# Side chains at the interface: a minibinder for a DUF1795 protein

The target is a DUF1795 domain-containing protein from Enterobacterales, possibly a single domain of it. Its binding site combines a face of beta strands, a neighbouring helix and surrounding loops, some of them acidic.

Target sequence: MRYQLNEGIIQLPENWNDETLNAFSAPDKSGLNLVITRQGLPFGTDKDEFLENILTQYREQLPGYTEDEYKTITLAAQNACLLAYHWQSDEGRIDQLAVMLYLNDVLLSFTASSASGMSKKQKETLLGVIQSFNPESTD

The binder has 83 residues and meets the target mainly through its second and third helices.

Starting sequence: SARLRREAVELERQIDAKLAEALRSGTPEARESYRNAQRMIRRLIALIDNPPEGSDAAAIVLQGRPFLLIIRLAFQEQLRKDQ

Co-folded model of the target and the binder:
């Protein structure tokens, strides 16, 4: 399997799993970034309950946590959770926009973040990037 | 920073212990769950210790607390299933 790196191409065995975490940063040095994570859930986990528990953990454990927006949106023809929030890290305020959806038993999360604030325009741009996600290409 | 790293390392120790138990006497599902948690927490620790050069690595690390919480939640879910 041909795999594209920033530095070039390598050939991986066909049945190897891609365990990559994806991280992208804006080129303008603003600190705006997008991270894509994949959290496998234990077999038999109630997905709606797990997502609600994530919100509970954020509300209880993130200092100064404030929800700016929380709603269901459509992403890749299925329901996804949009959560915009900010909280106080040891180094200052962190603004995040997360879109989370399940692909089978994996929680796929797109998280846009900034340590320098996140304007409405920046949120709209990153949401547009996230909305370009197309899972059918696995065929 | 240092607090996030300490919490991540403590979680890693707990995950490693449960994976060892699951390898001896756990179900295949428990083994897979604890192994996934181990991979995720080790990735977080590696990111804290070796942030990418030329990127806003401090912002990436500072944003890692939500990731730690999700990793911990998935681990705790498997612990409850094992009880």
């Amino acid at each position: 399997m041909r795999y594209q790196l920033n530095e070039g191409i390598i050939q991986l065995p066909e049945n190897w799993n891609d365990e990559t975490l994806n991280a992208f940063s804006a080129p303008d040095k603003s600190g705006l970034n997008l991270v894509i994570t994949r959290q496998g859930l234990p077999f038999g986990t109630d997905k709606d309950e797990f997502l609600e528990n994530i919100l509970t953990q954020y509300r209880e454990q993130l200092p100064g946590y404030t929800e700016d927006e929380y709603k269901t949106i459509t992403l890749a023809a299925q329901n996804a959770c949009l959560l915009a929030y900010h909280w106080q890290s040891d180094e200052g305020r962190i603004d995040q926009l997360a879109v989370m959806l399940y692909l089978n038993d994996v929680l796929l999360s797109f998280t846009a973040s900034s340590a320098s604030g996140m304007s409405k325009k920046q949120k709209e741009t990153l949401l547009g990037v996230i909305q370009s996600f197309n899972p059918e290409s696995t065929d | 920073s240092a607090r996030l790293r300490r919490e991540a390392v403590e979680l890693e120790r707990q995950i490693d212990a449960k994976l060892a138990e699951a390898l001896r006497s756990g179900t295949p599902e428990a083994r897979e769950s604890y192994r996934n948690a181990q991979r995720m927490i080790r990735r977080l620790i590696a990111l804290i210790d070796n942030p990418p050069e030329g990127s806003d690595a401090a912002a990436i690390v500072l944003q890692g607390r939500p990731f730690l919480l999700i990793i911990r939640l998935a681990f705790q879910e498997q612990l409850r299933k094992d009880q």

All structures and outcomes here come from computation, and none was measured in a laboratory. Each variant is compared with the current lead, the best design up to that point.

## 1. P66M, L69Y and I70Q

Problem: What happens when binder helix 3 takes P66M, L69Y and I70Q together?

Solution: The variant ranks far lower, and the start remains the current lead. M66 loses proline's contact with target W87, and Y69 loses leucine's with target Q57. Q70 gains a hydrogen bond to target S109 but sets a polar amide against target I54. Disturbed hydrophobic packing is a likely cause, though no single replacement can be blamed.

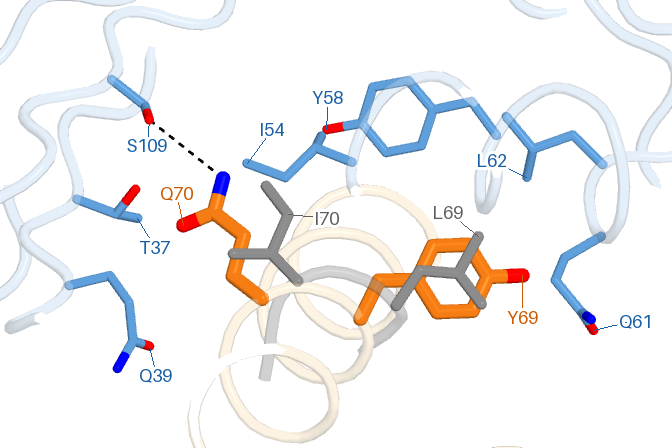
I70Q and L69Y near target Q39, I54, Y58 and S109, with old side chains gray, new ones orange and target residues blue. Each close-up shows one of several predicted models, with close polar atoms joined by dashes; the text goes by what most predictions agree on, which may be fewer bonds.

## 2. R43Y, L69N and Q78M

Problem: How does R43Y in helix 2 fare alongside L69N and Q78M in helix 3?

Solution: The set is predicted to impair binding severely and is dropped. Y43 keeps a hydrogen bond to the backbone of target E19 but loses the salt bridge. Small, polar N69 hardly reaches target Q57, Y58, Q61 and L62, where leucine nestles. Either loss could contribute, while position 78 stays against target P42.

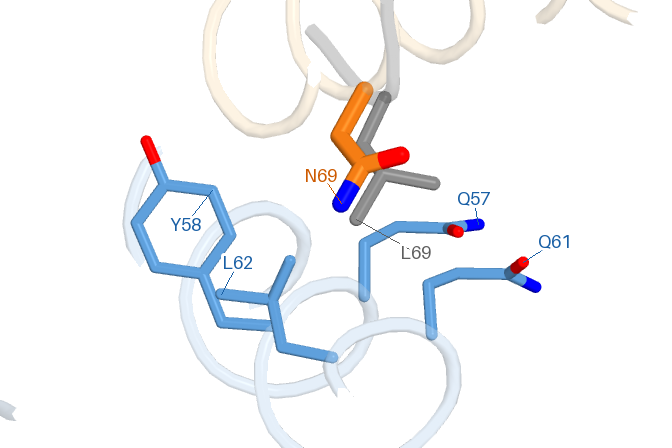
L69N beside target Q57, Y58, Q61 and L62.

## 3. L62A

Problem: What does shortening a side chain early in helix 3, through L62A, do?

Solution: The variant ranks higher and becomes the current lead. Leucine touches target E91 and I94, whereas alanine keeps I94 and makes a hydrogen bond from its backbone to target Q96. The smaller residue may let the helix settle closer. Among other shifts, binder R3 gains a salt bridge with target D90.

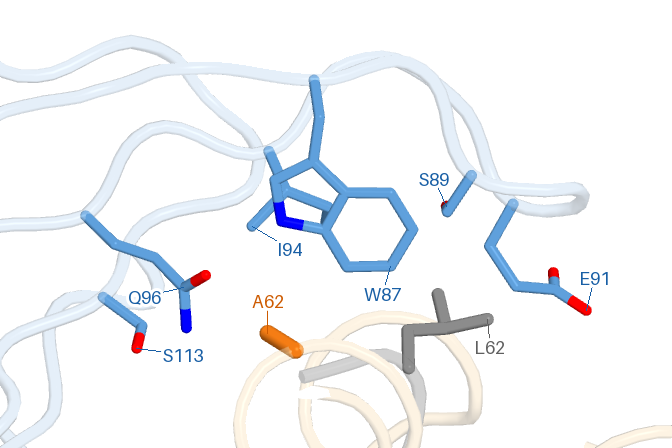
L62A with target E91, I94 and Q96.

## 4. R3S

Problem: Does R3S, which removes a charge from helix 1, matter?

Solution: The predicted effect is neutral, so R3 stays. Serine gives up the salt bridge with target D90, which suggests that this pairing contributes little.

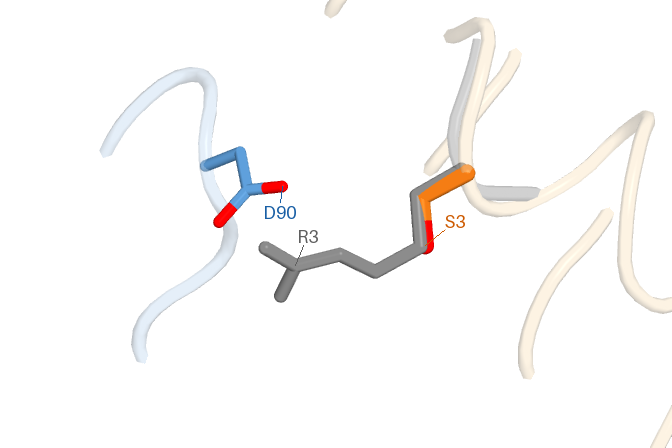
R3S near target D90.

## 5. R39K

Problem: R39K exchanges one basic residue for another in helix 2. What follows?

Solution: The rank is about the same, and R39 is retained. Lysine also forms a salt bridge with target E19, so either positive group appears to serve.

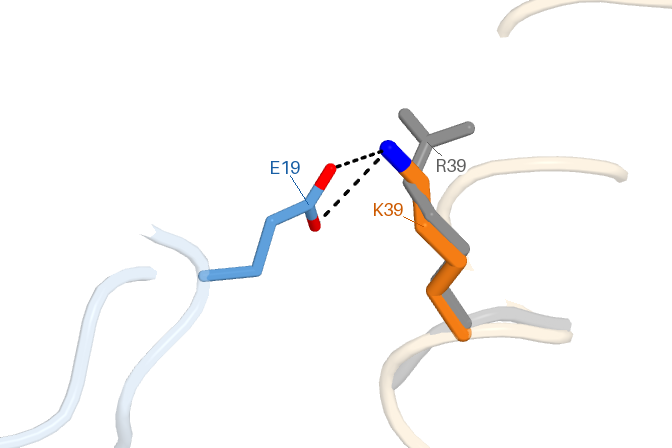
R39K beside target E19.

## 6. E29L

Problem: How does E29L, from acidic to hydrophobic in helix 2, affect the design?

Solution: Expected affinity hardly changes, and the replacement is left behind. Both side chains lie against target F43, where glutamate's carbon stem may already supply enough nonpolar surface.

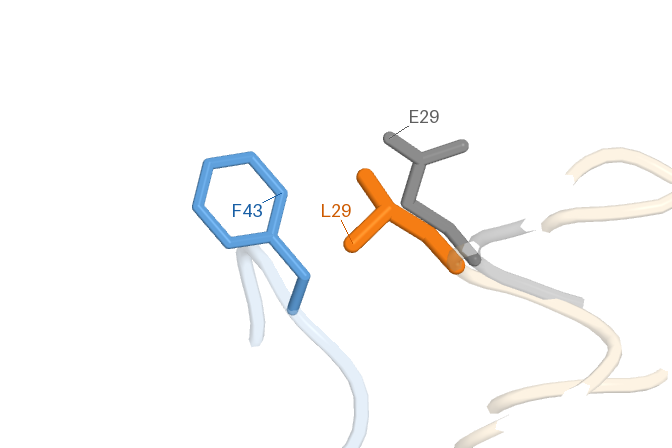
E29L against target F43.

## 7. S55F

Problem: S55F puts an aromatic ring in the loop before helix 3. What is the effect?

Solution: The modelled interaction gets stronger, and F55 joins the current lead. Serine has no lasting partner, while phenylalanine spreads over target A23, F24, S25, N33 and V35. A hydrophobic residue plausibly suits this strand surface better than a small hydroxyl does.

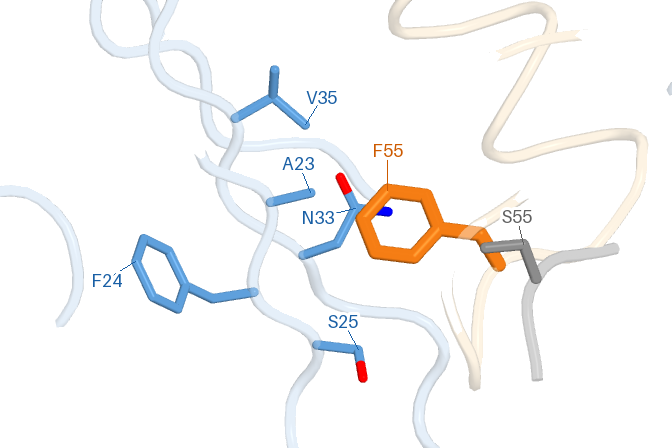
S55F over target A23, F24, S25, N33 and V35.

## 8. A62G

Problem: What if A62G removes the side chain at binder position 62 entirely?

Solution: The variant ranks level with the current lead and is not adopted. Contact with target I94 disappears, but the binder's backbone still bonds to target Q96. The methyl group therefore seems dispensable.

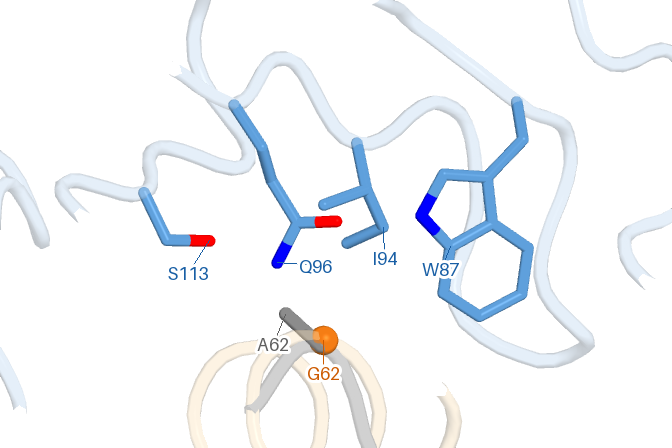
A62G near target I94 and Q96.

## 9. R3E, R43Q and Q63A

Problem: R3E, R43Q and Q63A alter each of the binder's helices. How do they add up?

Solution: Predicted binding is essentially unchanged, and the current lead stands. E3 brings a like charge near target D90. Q43 loses the salt bridge with target E19 but still bonds to its backbone. A63 gives up hydrogen bonds to target N33 and T111 while staying on V35. The contacts do not readily explain why these losses are tolerated.

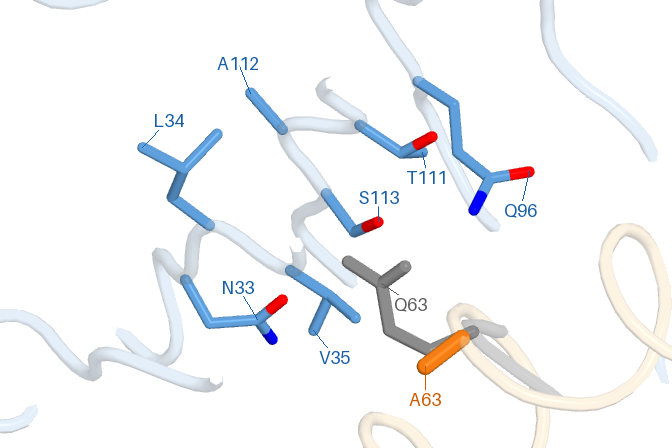
Q63A with target N33, V35 and T111.

## 10. M40S, R43Q and A62G

Problem: What comes of combining M40S and R43Q in helix 2 with A62G?

Solution: The combination is expected to enhance affinity, and all three replacements enter the current lead. Methionine only grazes target R38 and Q39, whereas serine forms hydrogen bonds to the R38 backbone and to Q39. Q43 loses its salt bridge, keeps its bond to the backbone of target E19 and meets target L21. G62 preserves the bond to target Q96.

Binder N36 also reaches target G40, so helix 2 may sit more snugly. Serine's new bonds are a tempting explanation, but M40S is not tested alone and the credit belongs to the set.

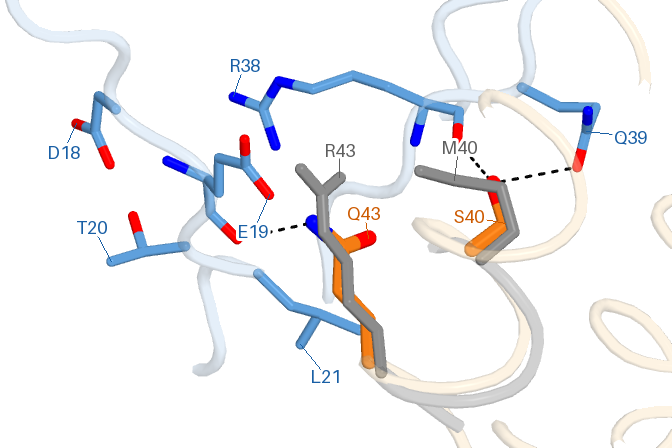
R43Q and M40S with target E19, L21, R38 and Q39.

## 11. G54E

Problem: How does the binder's loop respond to G54E?

Solution: The modelled interaction is about as strong as before, so G54 stays. Glutamate rests on target S25, which glycine scarcely reaches, but binder F55 loses touch with target F24. These small changes may cancel.

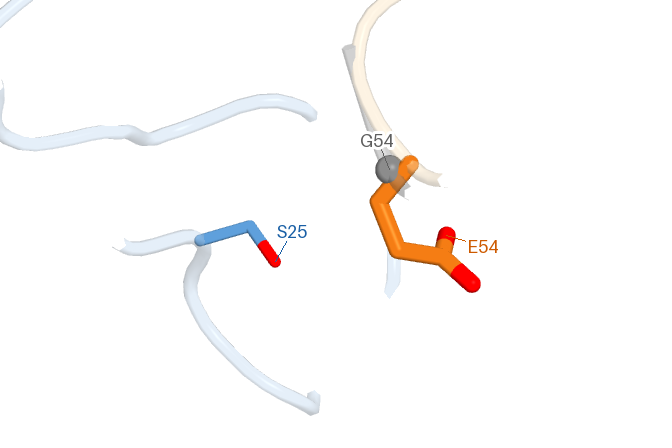
G54E beside target S25.

## 12. E29R, L73H and K81R

Problem: Where does a variant with E29R in helix 2, plus L73H and K81R in helix 3, rank?

Solution: It ranks alongside the current lead, which is kept. R29 stays against target F43, and R81 shifts from target P42 to G44, bonding to its backbone. H73 loses target Q57 but still covers F50, N53 and I54, adding a hydrogen bond to N53. That polar partner may help accommodate histidine.

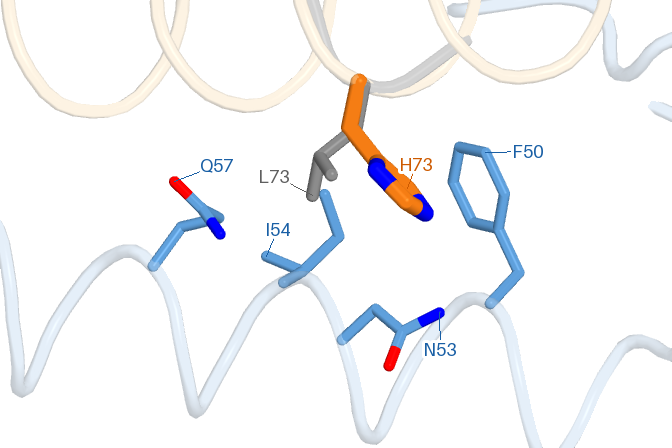
L73H against target F50, N53, I54 and Q57.

## 13. F67M

Problem: F67M trades a ring for a flexible chain in helix 3. Does the prediction move?

Solution: It holds roughly steady, and F67 remains. Methionine keeps the contact with target T37 and adds L21, while binder S40 loses its bond to the backbone of target R38. An aromatic ring appears unnecessary here.

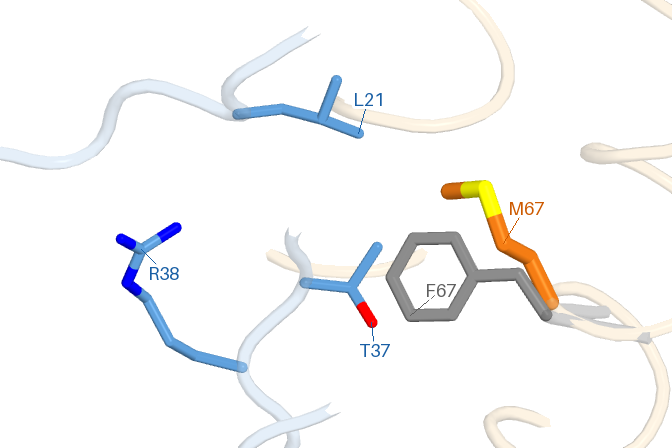
F67M near target L21, T37 and R38.

## 14. F67H

Problem: And what about F67H, with its smaller, more polar ring?

Solution: The predicted effect is again negligible, and histidine is not carried forward. It leans on target T37 as phenylalanine does, so this contact seems to accept varied chemistry.

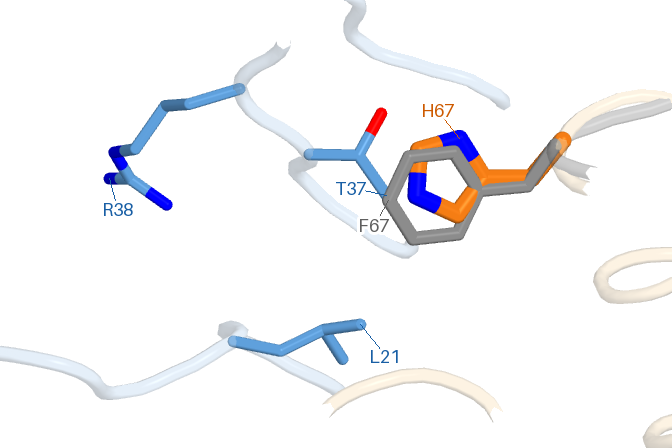
F67H near target L21, T37 and R38.

## 15. F55L

Problem: What happens when F55L makes the loop residue aliphatic?

Solution: Affinity is expected to stay about the same, and the current lead keeps F55. Leucine only skims target A23, F24, S25, N33 and V35, so the ring's close contacts cannot fully explain its advantage over serine. Hydrophobic character may count for more than exact fit.

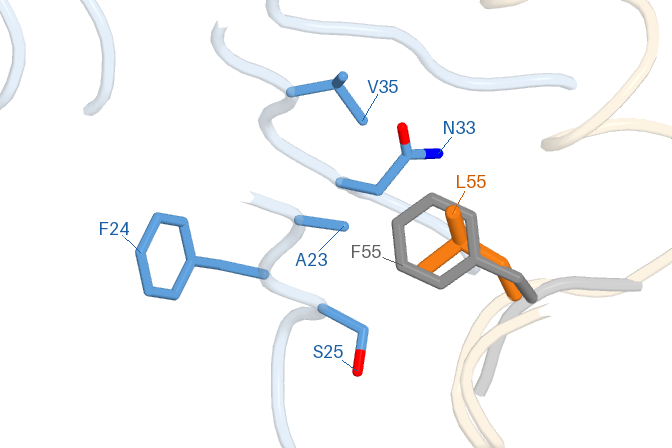
F55L over target A23, F24, S25, N33 and V35.

## 16. V61E, Q63A and K81L

Problem: How do V61E, Q63A and K81L, all in helix 3, perform together?

Solution: The ranking shows no real difference, and none is kept. E61 retains valine's contact with target E91 and adds S89, but approaches the like charge of target D90. A63 again holds only target V35, and L81 largely leaves target P42. The contacts offer no clear reason for this tolerance.

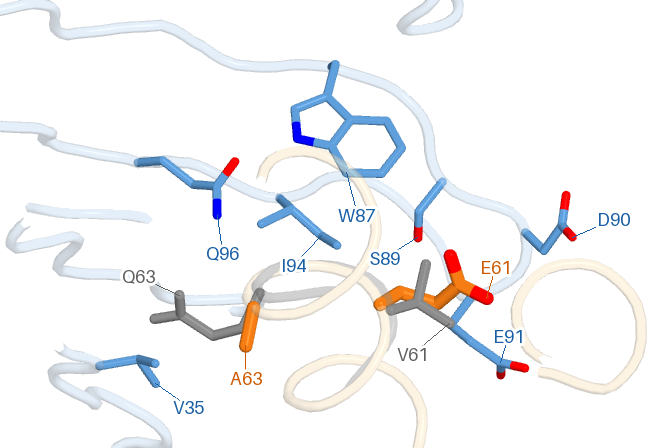
Q63A and V61E with target V35, S89, D90 and E91.

## 17. P66I

Problem: What does replacing the proline in helix 3, through P66I, bring?

Solution: The predicted effect is neutral, leaving P66 in place. Isoleucine keeps the contact with target Y58 and extends to Q96 and T111. Touching more of the target does not necessarily raise a design's rank.

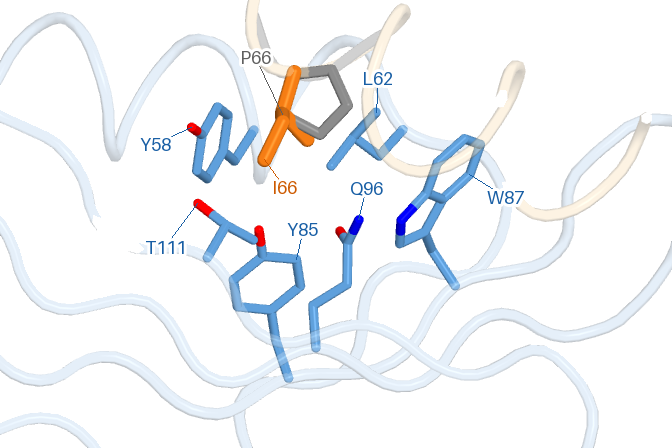
P66I with target Y58, Q96 and T111.

## 18. R35Y, Q63Y and I70L

Problem: What results from R35Y in helix 2 with Q63Y and I70L in helix 3?

Solution: The modelled interaction gets weaker, and the set is dropped. Y35 forms a hydrogen bond to target E19, where arginine has no stable contact. Y63 loses glutamine's hydrogen bonds to target N33 and T111 and lies across L21, V35 and T37. L70 keeps target Q39 and I54 but loses F50 and L107. Bulk at binder position 63 or altered branching at 70 could be responsible, but the effects are not separated.

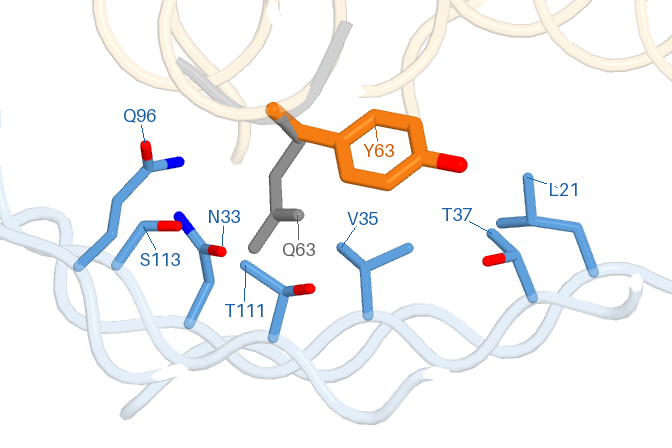
Q63Y among target L21, N33, V35, T37 and T111.

## 19. Q63S

Problem: How does Q63S, a shorter polar residue in helix 3, compare?

Solution: It ranks about equally, and Q63 stays. Serine touches target V35 without glutamine's hydrogen bonds to target N33 and T111, implying that those bonds are not essential.

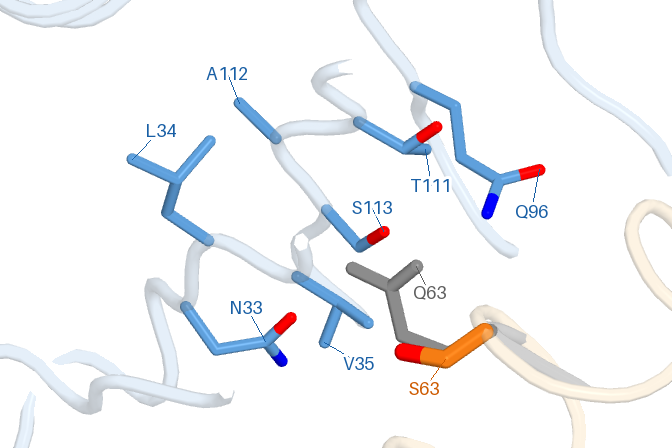
Q63S with target N33, V35, T111 and S113.

## The resulting design

The best design overall is variant 10, which carries M40S, R43Q, S55F and L62G relative to the start and ranks far higher than it.

Final sequence: SARLRREAVELERQIDAKLAEALRSGTPEARESYRNAQRSIRQLIALIDNPPEGFDAAAIVGQGRPFLLIIRLAFQEQLRKDQ

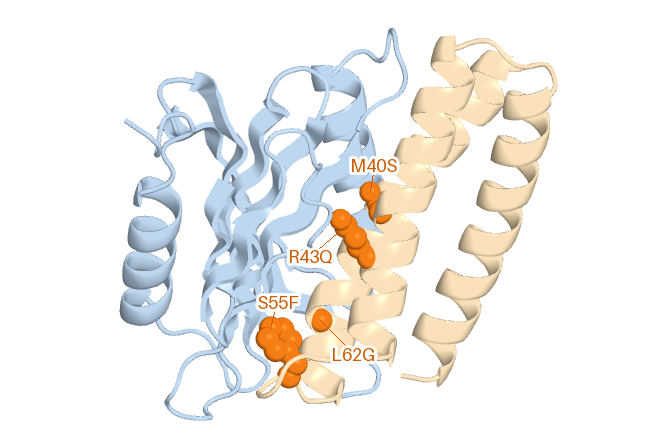
The whole final complex, with the target pale blue, the binder pale orange and side chains that differ from the start as orange spheres.

## What this target wants from a binder

The predictions favor a largely hydrophobic face on helix 3, with binder L69, I70 and L73 against the target helix around F50, I54 and Y58. Every lower-ranking variant changes L69 or I70, always with other replacements, so keeping both is prudent although neither is tested alone.

They also favor alanine or glycine over leucine at binder position 62, where the backbone bonds to target Q96, and phenylalanine or leucine at loop position 55. On helix 2, S40 and Q43, introduced together with G62, supply hydrogen bonds to target R38, Q39 and E19, while arginine or lysine at binder position 39 pairs with target E19.

Binder positions 3, 29, 54 and 67 tolerate the replacements tried, and position 63 accepts glutamine or a small residue. The predictions argue against bulk at 62, against combinations that put more polar residues at 69 or 70, and against the set that joins Y35, Y63 and L70.